User: The target is a bacterial cupin domain-containing protein.

Target sequence: MAGIETGGFDAPDESRTPERSKIDIVRMGSTTAARFSFQPGWKWSECIKPVAGTDSCQARHVGVVQSGRLHVTHEDGTEAEVGPGNAYVIEPGHDAWVVGDEDYVAFEFETRSVEDYAKGS

Starting minibinder sequence: GVEREARRRNFEVFMLYSKEKLEAIYEVFKRFEGYPNSERDEGISELYRRLGIKNASEEEKARFDYLYVALIYAPIDTLLELLEKALKEKQ

A model of the two together, with the target as the first chain:
């Protein structure tokens, strides 16, 4: 593995376009970077819930907003709105939707340790 | 309810795949049983490559986009149960 790994979201390793969404994946060894783009009108409980089959999103999100705005509600009664330059952690048990007429764009990063996979074997 | 409808739709999508492809999906996703949703993406990337999605038809890409959403967001135990059912029906 090289000491420096890079990639670009204009030529991602994978690209997926679920309803009102585009997700571009850049793989850099054990780290994955994802660019999420959600169109105006995107809402988890409308676009994803029918496929997920759960009352709320059970994924955990950690990232930073590039542009646009997202409103997030949580089962614990809290809510927040995130916009450009905001970093966030969104715990399982949430719903979210794009605010306004601008695409929402954010980056999320995930790093896996080789040790974590070895424990699973 | 929402859960029953999602199970029905997910099962119908699984049945669109050949037995060989369903075996690949099951094999990959069985490895993530007991792991959080955030750790599934590597498995989905493996399926993206094994199923040839980058150069697939638009229909196959759209089917994979649906599969991606199910595999990331739906409960893993539900997905594995449906995959086992689908595999039995394709003997």
């Amino acid at each position: 593995m090289a000491g420096i790994e890079t990639g670009g979201f204009d030529a991602p390793d994978e690209s997926r376009t679920p309803e009102r969404s585009k997700i571009d994946i850049v793989r850099m060894g054990s780290t994955t970077a994802a660019r999420f783009s959600f169109q105006p009108g995107w809402k988890w409980s409308e676009c994803i819930k029918p496929v997920a089959g759960t009352d709320s999103c059970q994924a955990r999100h950690v990232g930073v907003v590039q542009s646009g705005r997202l409103h997030v509600t949580h089962e614990d009664g809290t809510e927040a709105e995130v916009g450009p330059g905001n970093a966030y952690v969104i715990e399982p048990g949430h719903d979210a939707w794009v605010v306004g007429d601008e695409d929402y764009v954010a980056f999320e990063f995930e790093t896996r340790s080789v040790e974590d996979y070895a424990k699973g074997s | 309810g929402v859960e029953r409808e999602a199970r029905r739709r997910n099962f119908e999508v699984f049945m669109l795949y050949s037995k060989e492809k369903l075996e690949a999906i099951y094999e990959v996703f069985k490895r993530f049983e007991g792991y959080p949703n955030s750790e599934r993406d590597e498995g989905i990337s493996e399926l993206y490559r094994r199923l040839g999605i980058k150069n697939a038809s638009e229909e196959e890409k759209a089917r994979f986009d649906y599969l991606y959403v199910a595999l990331i967001y739906a409960p893993i135990d539900t997905l594995l149960e449906l995959l086992e059912k689908a595999l039995k029906e394709k003997q």

Advisor: All structures and binding outcomes discussed here are computed predictions, not measurements.

User: What does E3D do in the binder's first helix?

Advisor: E3 only grazes target G53. The edit is predicted to be deleterious, so the starting design remains the running best. D3 keeps the negative charge on a shorter side chain and makes the same faint contact, so the contacts do not explain the loss.

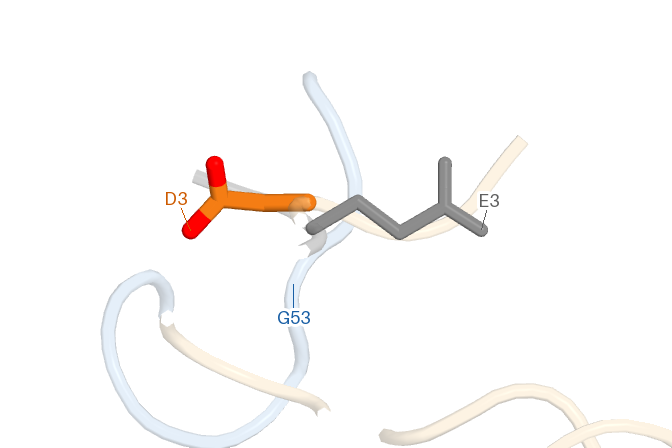
Binder edit E3D is shown near target G53, with the old side chain gray, the new one orange and the target's residues blue. Only one of the repeated predictions is pictured each time, with dashes for its possible hydrogen bonds; the text goes by what most predictions agree on, which may be fewer bonds.

User: What about S45R, in helix 3?

Advisor: S45 hydrogen-bonds to target E14. This variant is expected to be a much weaker binder and is dropped. It cannot be placed reliably on the target. Arginine could in principle pair with E14, but it may be too long for a serine's space, and target R16 and R27 nearby could repel it.

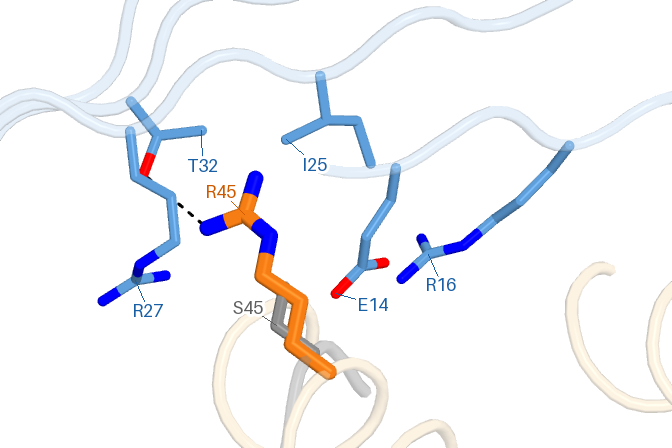
S45R is shown with target E14, R16, I25, R27 and T32.

User: How does E42S fare in the same helix?

Advisor: E42 lies against target R112 and forms a salt bridge with it. Serine is expected to enhance affinity, and E42S enters the running best. S42 sits against target S113 and V114, hydrogen-bonds to the V114 backbone, and uses its own backbone to bond to target E110. Binder F32 gains contact with target V114 and Y117, and binder Y35 also meets Y117. The smaller residue probably lets this stretch of the target settle closer, outweighing the lost salt bridge.

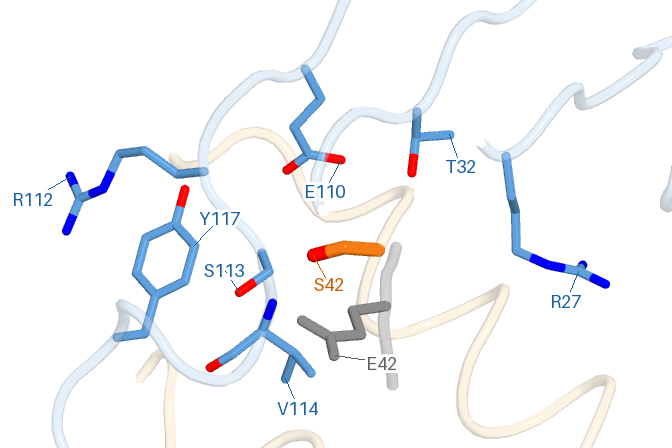
E42S is shown with target residues including E110, R112, S113, V114 and Y117.

User: What happens to E3D with S42 in place?

Advisor: E3 still just brushes target G53. The edit is predicted to be harmful here too and is not kept. D3 now rests on G53, with a hydrogen bond between their backbones, and binder R49 gains a salt bridge to target E14. Binder E39 gains contact with target Y117, but binder V2, N37 and S38 lose target K49, P92 and Y117, respectively. Those losses may matter, though they would not explain the earlier E3D result.

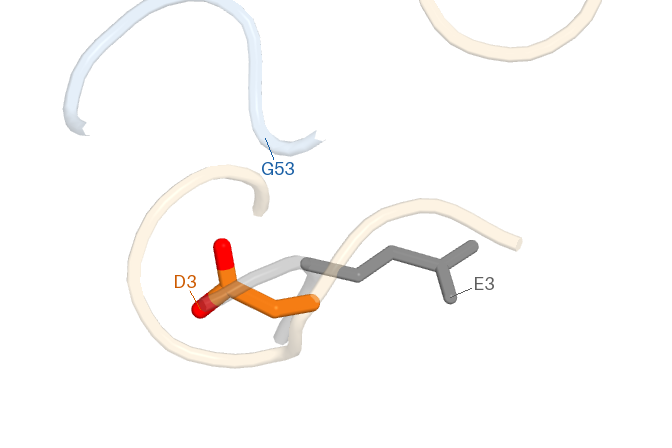
E3D is shown beside target G53 in the design carrying S42.

User: And I72Y, in helix 4?

Advisor: I72 has no consistent contact with the target. Tyrosine is predicted to be beneficial, so I72Y joins E42S in the running best. Y72 lightly touches target A59, H61 and E108. Its longer, aromatic side chain may begin to fill space that isoleucine cannot reach. This is a tentative explanation, since the contacts are faint and some packing on target Y117 and P92 disappears.

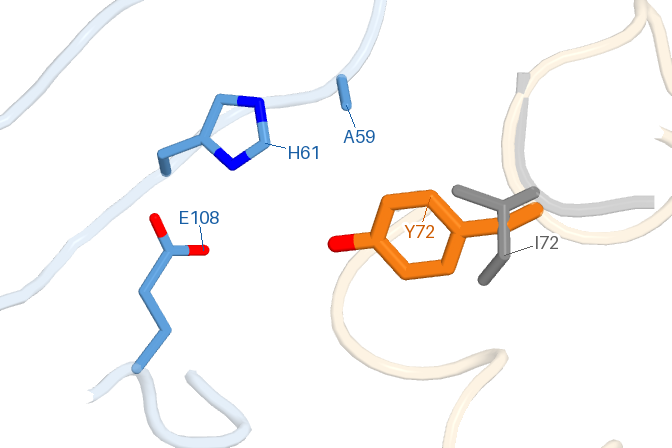
I72Y is shown with target A59, H61 and E108.

User: What do Y66R and Y68H do together?

Advisor: Both are in helix 4, where Y66 leans on target V51 and Y68 covers target R16, P18 and I23. The pair is expected to reduce affinity sharply, and neither is kept. R66 finds no lasting partner, while H68 hydrogen-bonds to target E14 and R27. The binder shifts, gaining some contacts but losing the hydrogen bonds from its N10 to target V51 and its S45 to target E14. Lost tyrosine packing is a likely cause, though neither edit can be blamed alone.

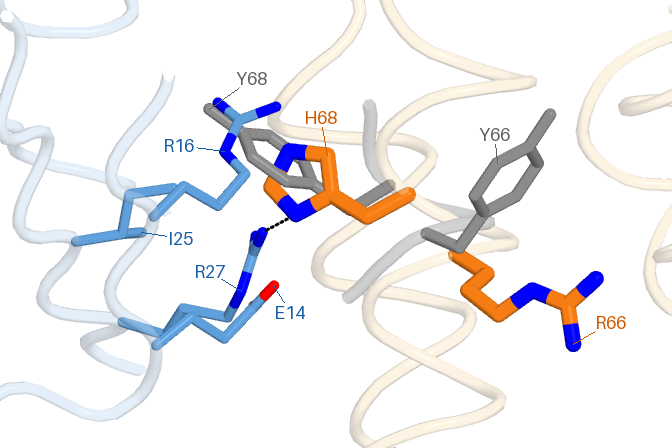
The Y66R and Y68H variant is shown with target E14, R16, I25 and R27, with the old binder laid onto the new pose.

User: What is the prediction for N10D, in helix 1?

Advisor: N10 hydrogen-bonds to the backbone of target V51. Aspartate is predicted to be highly deleterious, so N10 stays. No dependable binding arrangement emerges. Asparagine's amide can donate a hydrogen bond to a backbone carbonyl, whereas the similarly sized aspartate cannot, so the edit probably replaces a bond with an unpaired charge.

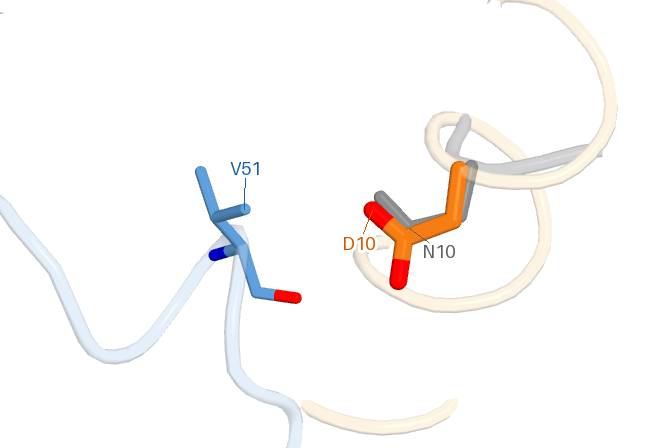
N10D is shown beside target V51, with the variant laid onto the earlier design's pose.

User: How about R49N combined with A74Y?

Advisor: R49, in helix 3, lies against target R27 despite their shared positive charge, and A74, in a loop, touches target A52. A far weaker binder is expected, and the running best is unchanged. N49 has no stable contact, and Y74 only skims target V51 and A52. Binder S42 loses its bonding to target E110, and binder V69 leaves target P18. Tyrosine may be too bulky for the alanine's place, or R49 may contribute useful packing; this variant cannot separate the two.

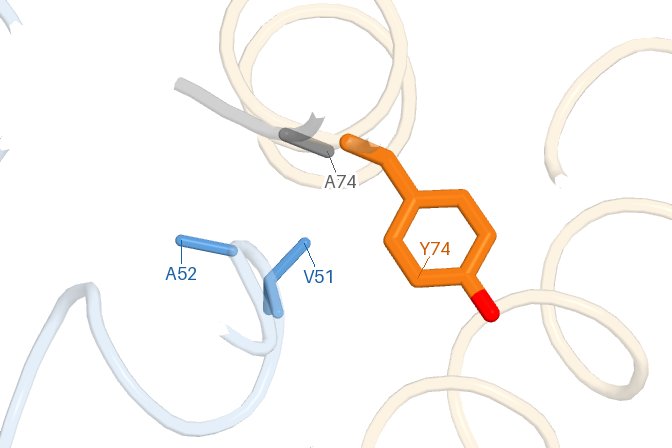
A74Y is shown with target V51 and A52.

User: What does I44R do in helix 3?

Advisor: I44 rests against target R16. The edit is predicted to be very harmful and is discarded. The modelled complex is too uncertain to assign new contacts. Isoleucine can lie along the hydrocarbon part of R16, whereas another arginine would plausibly bring crowding and charge repulsion.

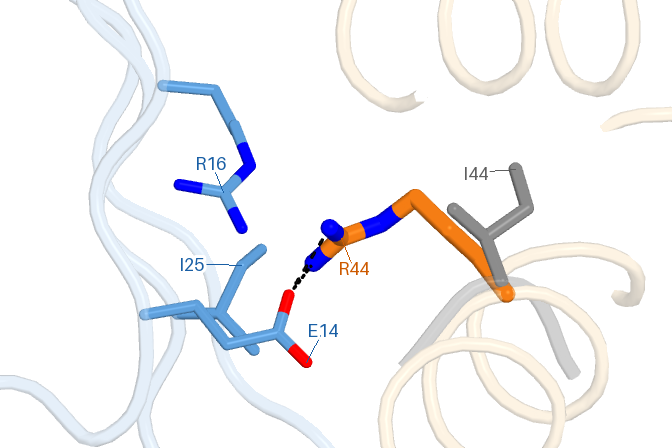
I44R is shown with target E14, R16 and I25.

User: And D65Y, in helix 4?

Advisor: D65 contacts target R16 and T17, hydrogen-bonding to both the backbone and side chain of T17. Tyrosine is expected to reduce affinity greatly, so D65 is retained. Y65 touches the same residues without those bonds, and binder S42 loses a hydrogen bond to target E110. The compact carboxylate appears to provide an anchor that ring packing cannot replace.

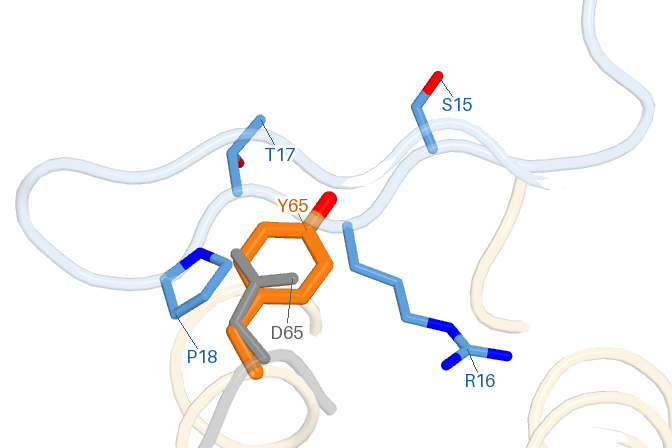
D65Y is shown with target S15, R16, T17 and P18.

User: How does A6V turn out in helix 1?

Advisor: A6 lightly touches the target from P50 through G53. Valine is predicted to be strongly deleterious and is not carried forward. V6 makes firmer contact with target P50 and G53, and binder Y72 gains target A59. However, binder V2 loses target K49, and binder S42 no longer bonds to target E110. The branched side chain may act as a wedge where the helix needs to lie close.

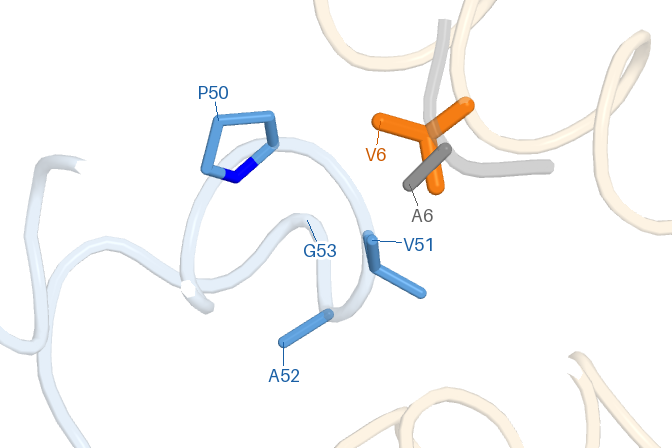
A6V is shown with target P50, V51, A52 and G53.

User: What happens with E3R and D41L together?

Advisor: E3 has only a glancing contact with target G53, while D41, in helix 3, forms a salt bridge with target R16. This variant is expected to be a stronger binder, and both edits join E42S and I72Y in the running best. R3 still only grazes G53. L41 nestles against target T32 and E110, and its backbone bonds to E110, which binder S42 releases. Binder R31 gains target V114 and A118, and binder F32 regains target Y117. Leucine's nonpolar packing may repay the lost salt bridge, but neither edit is tested alone, so the credit cannot be assigned.

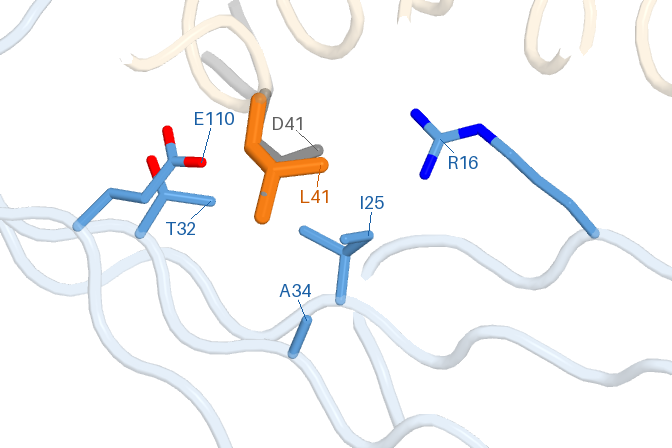
D41L is shown with target R16, I25, T32, A34 and E110.

User: What about Y72W?

Advisor: In the running best, Y72 lies against target H61. Tryptophan is predicted to be harmful, so tyrosine stays. W72 contacts target I23 and F36 instead. Since tyrosine is favored over both the smaller isoleucine and the larger tryptophan, fit near H61 seems to matter more than size alone.

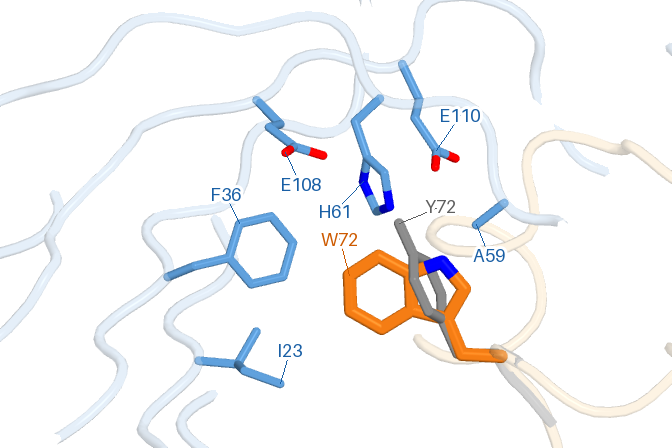
Y72W is shown with target residues including I23, F36 and H61.

User: What does Y73F do next door?

Advisor: Y73 sits among target W44, I48, A52 and C57. Removing its hydroxyl is expected to reduce affinity substantially, and the edit is rejected. F73 keeps all those neighbors and adds target A59. Elsewhere, contacts with target R16 grow, while binder S42 loses target S113. These changes do not explain so large a drop. The hydroxyl may matter, although no hydrogen bond to the target is identified for it.

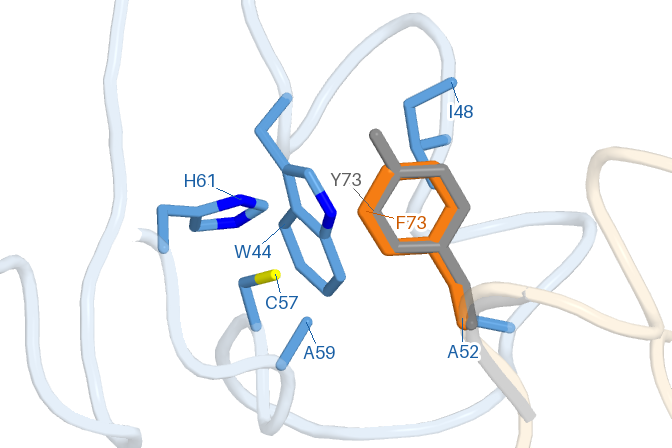
Y73F is shown with target W44, I48, A52, C57, A59 and H61.

User: How does G43W fare in helix 3?

Advisor: G43 just reaches target V114. The variant is expected to be a weaker binder, leaving the running best as it is. W43 makes no persistent target contact. Binder L41 and S42 gain contacts around target T32 to A34, but binder R31 loses target V114 and A118, and binder R40 loses its backbone bond to target E110. The large ring probably displaces its neighbors without contributing a contact itself.

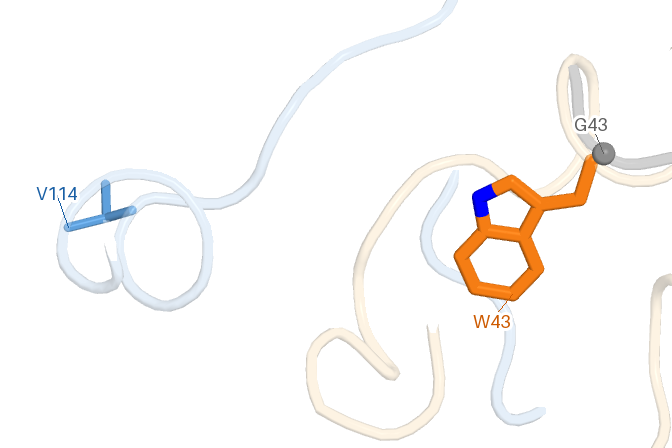
G43W is shown beside target V114.

User: And E46N, also in helix 3?

Advisor: E46 sits near target E115, which is also negatively charged. The edit is predicted to be neutral, and the running best keeps E46. N46 makes only faint contact with E115. Removing the charge brings no clear gain, perhaps because water already screens the repulsion.

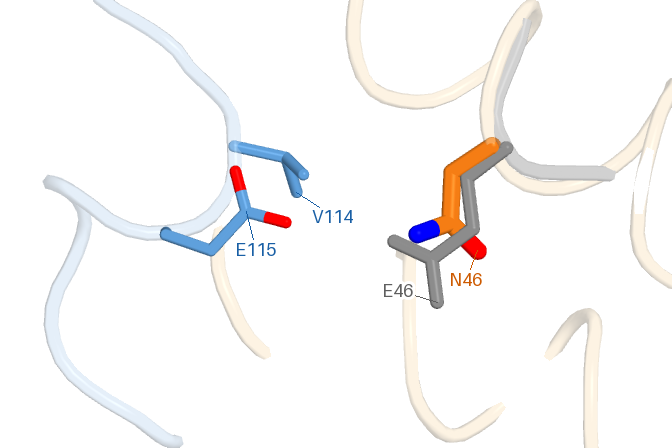
E46N is shown with target V114 and E115.

User: Which design is best overall?

Advisor: The design carrying E3R, D41L, E42S and I72Y is expected to be a much stronger binder than the start, and its interface is modelled with confidence.

Its sequence is: GVRREARRRNFEVFMLYSKEKLEAIYEVFKRFEGYPNSERLSGISELYRRLGIKNASEEEKARFDYLYVALYYAPIDTLLELLEKALKEKQ

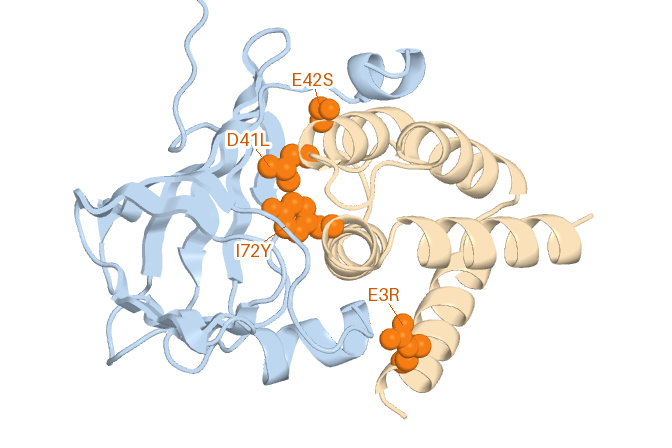
The whole final complex is shown with the target pale blue, the binder pale orange and the side chains that differ from the start as orange spheres.

User: What does this target want from a binder?

Advisor: In binder helix 4, the predictions favor tyrosines: Y73 among target W44, I48, A52 and C57, and Y72 against target H61. Binder Y66 and Y68, tested only together, also appear worth keeping, and with V69 they cover target P18, I23 and V51. Compact hydrogen-bonding residues are favored as anchors, with binder N10 meeting target V51, binder D65 meeting target T17, and binder S45 meeting target E14 and R27.

In helix 3, the predictions favor a small S42, which seems to let binder F32 and Y35 reach target Y117. They also favor a nonpolar L41 against target T32 and E110, at least alongside binder R3.

They disfavor extra bulk at binder positions 6 and 43, and possibly 74, aspartate at 3 or 10, and arginine at 44 or 45 near target R16. Even the aromatic swaps Y72W and Y73F are predicted to cost affinity. Overall, close fit and well-placed hydrogen bonds appear to matter more in these predictions than keeping every salt bridge or removing every pair of like charges.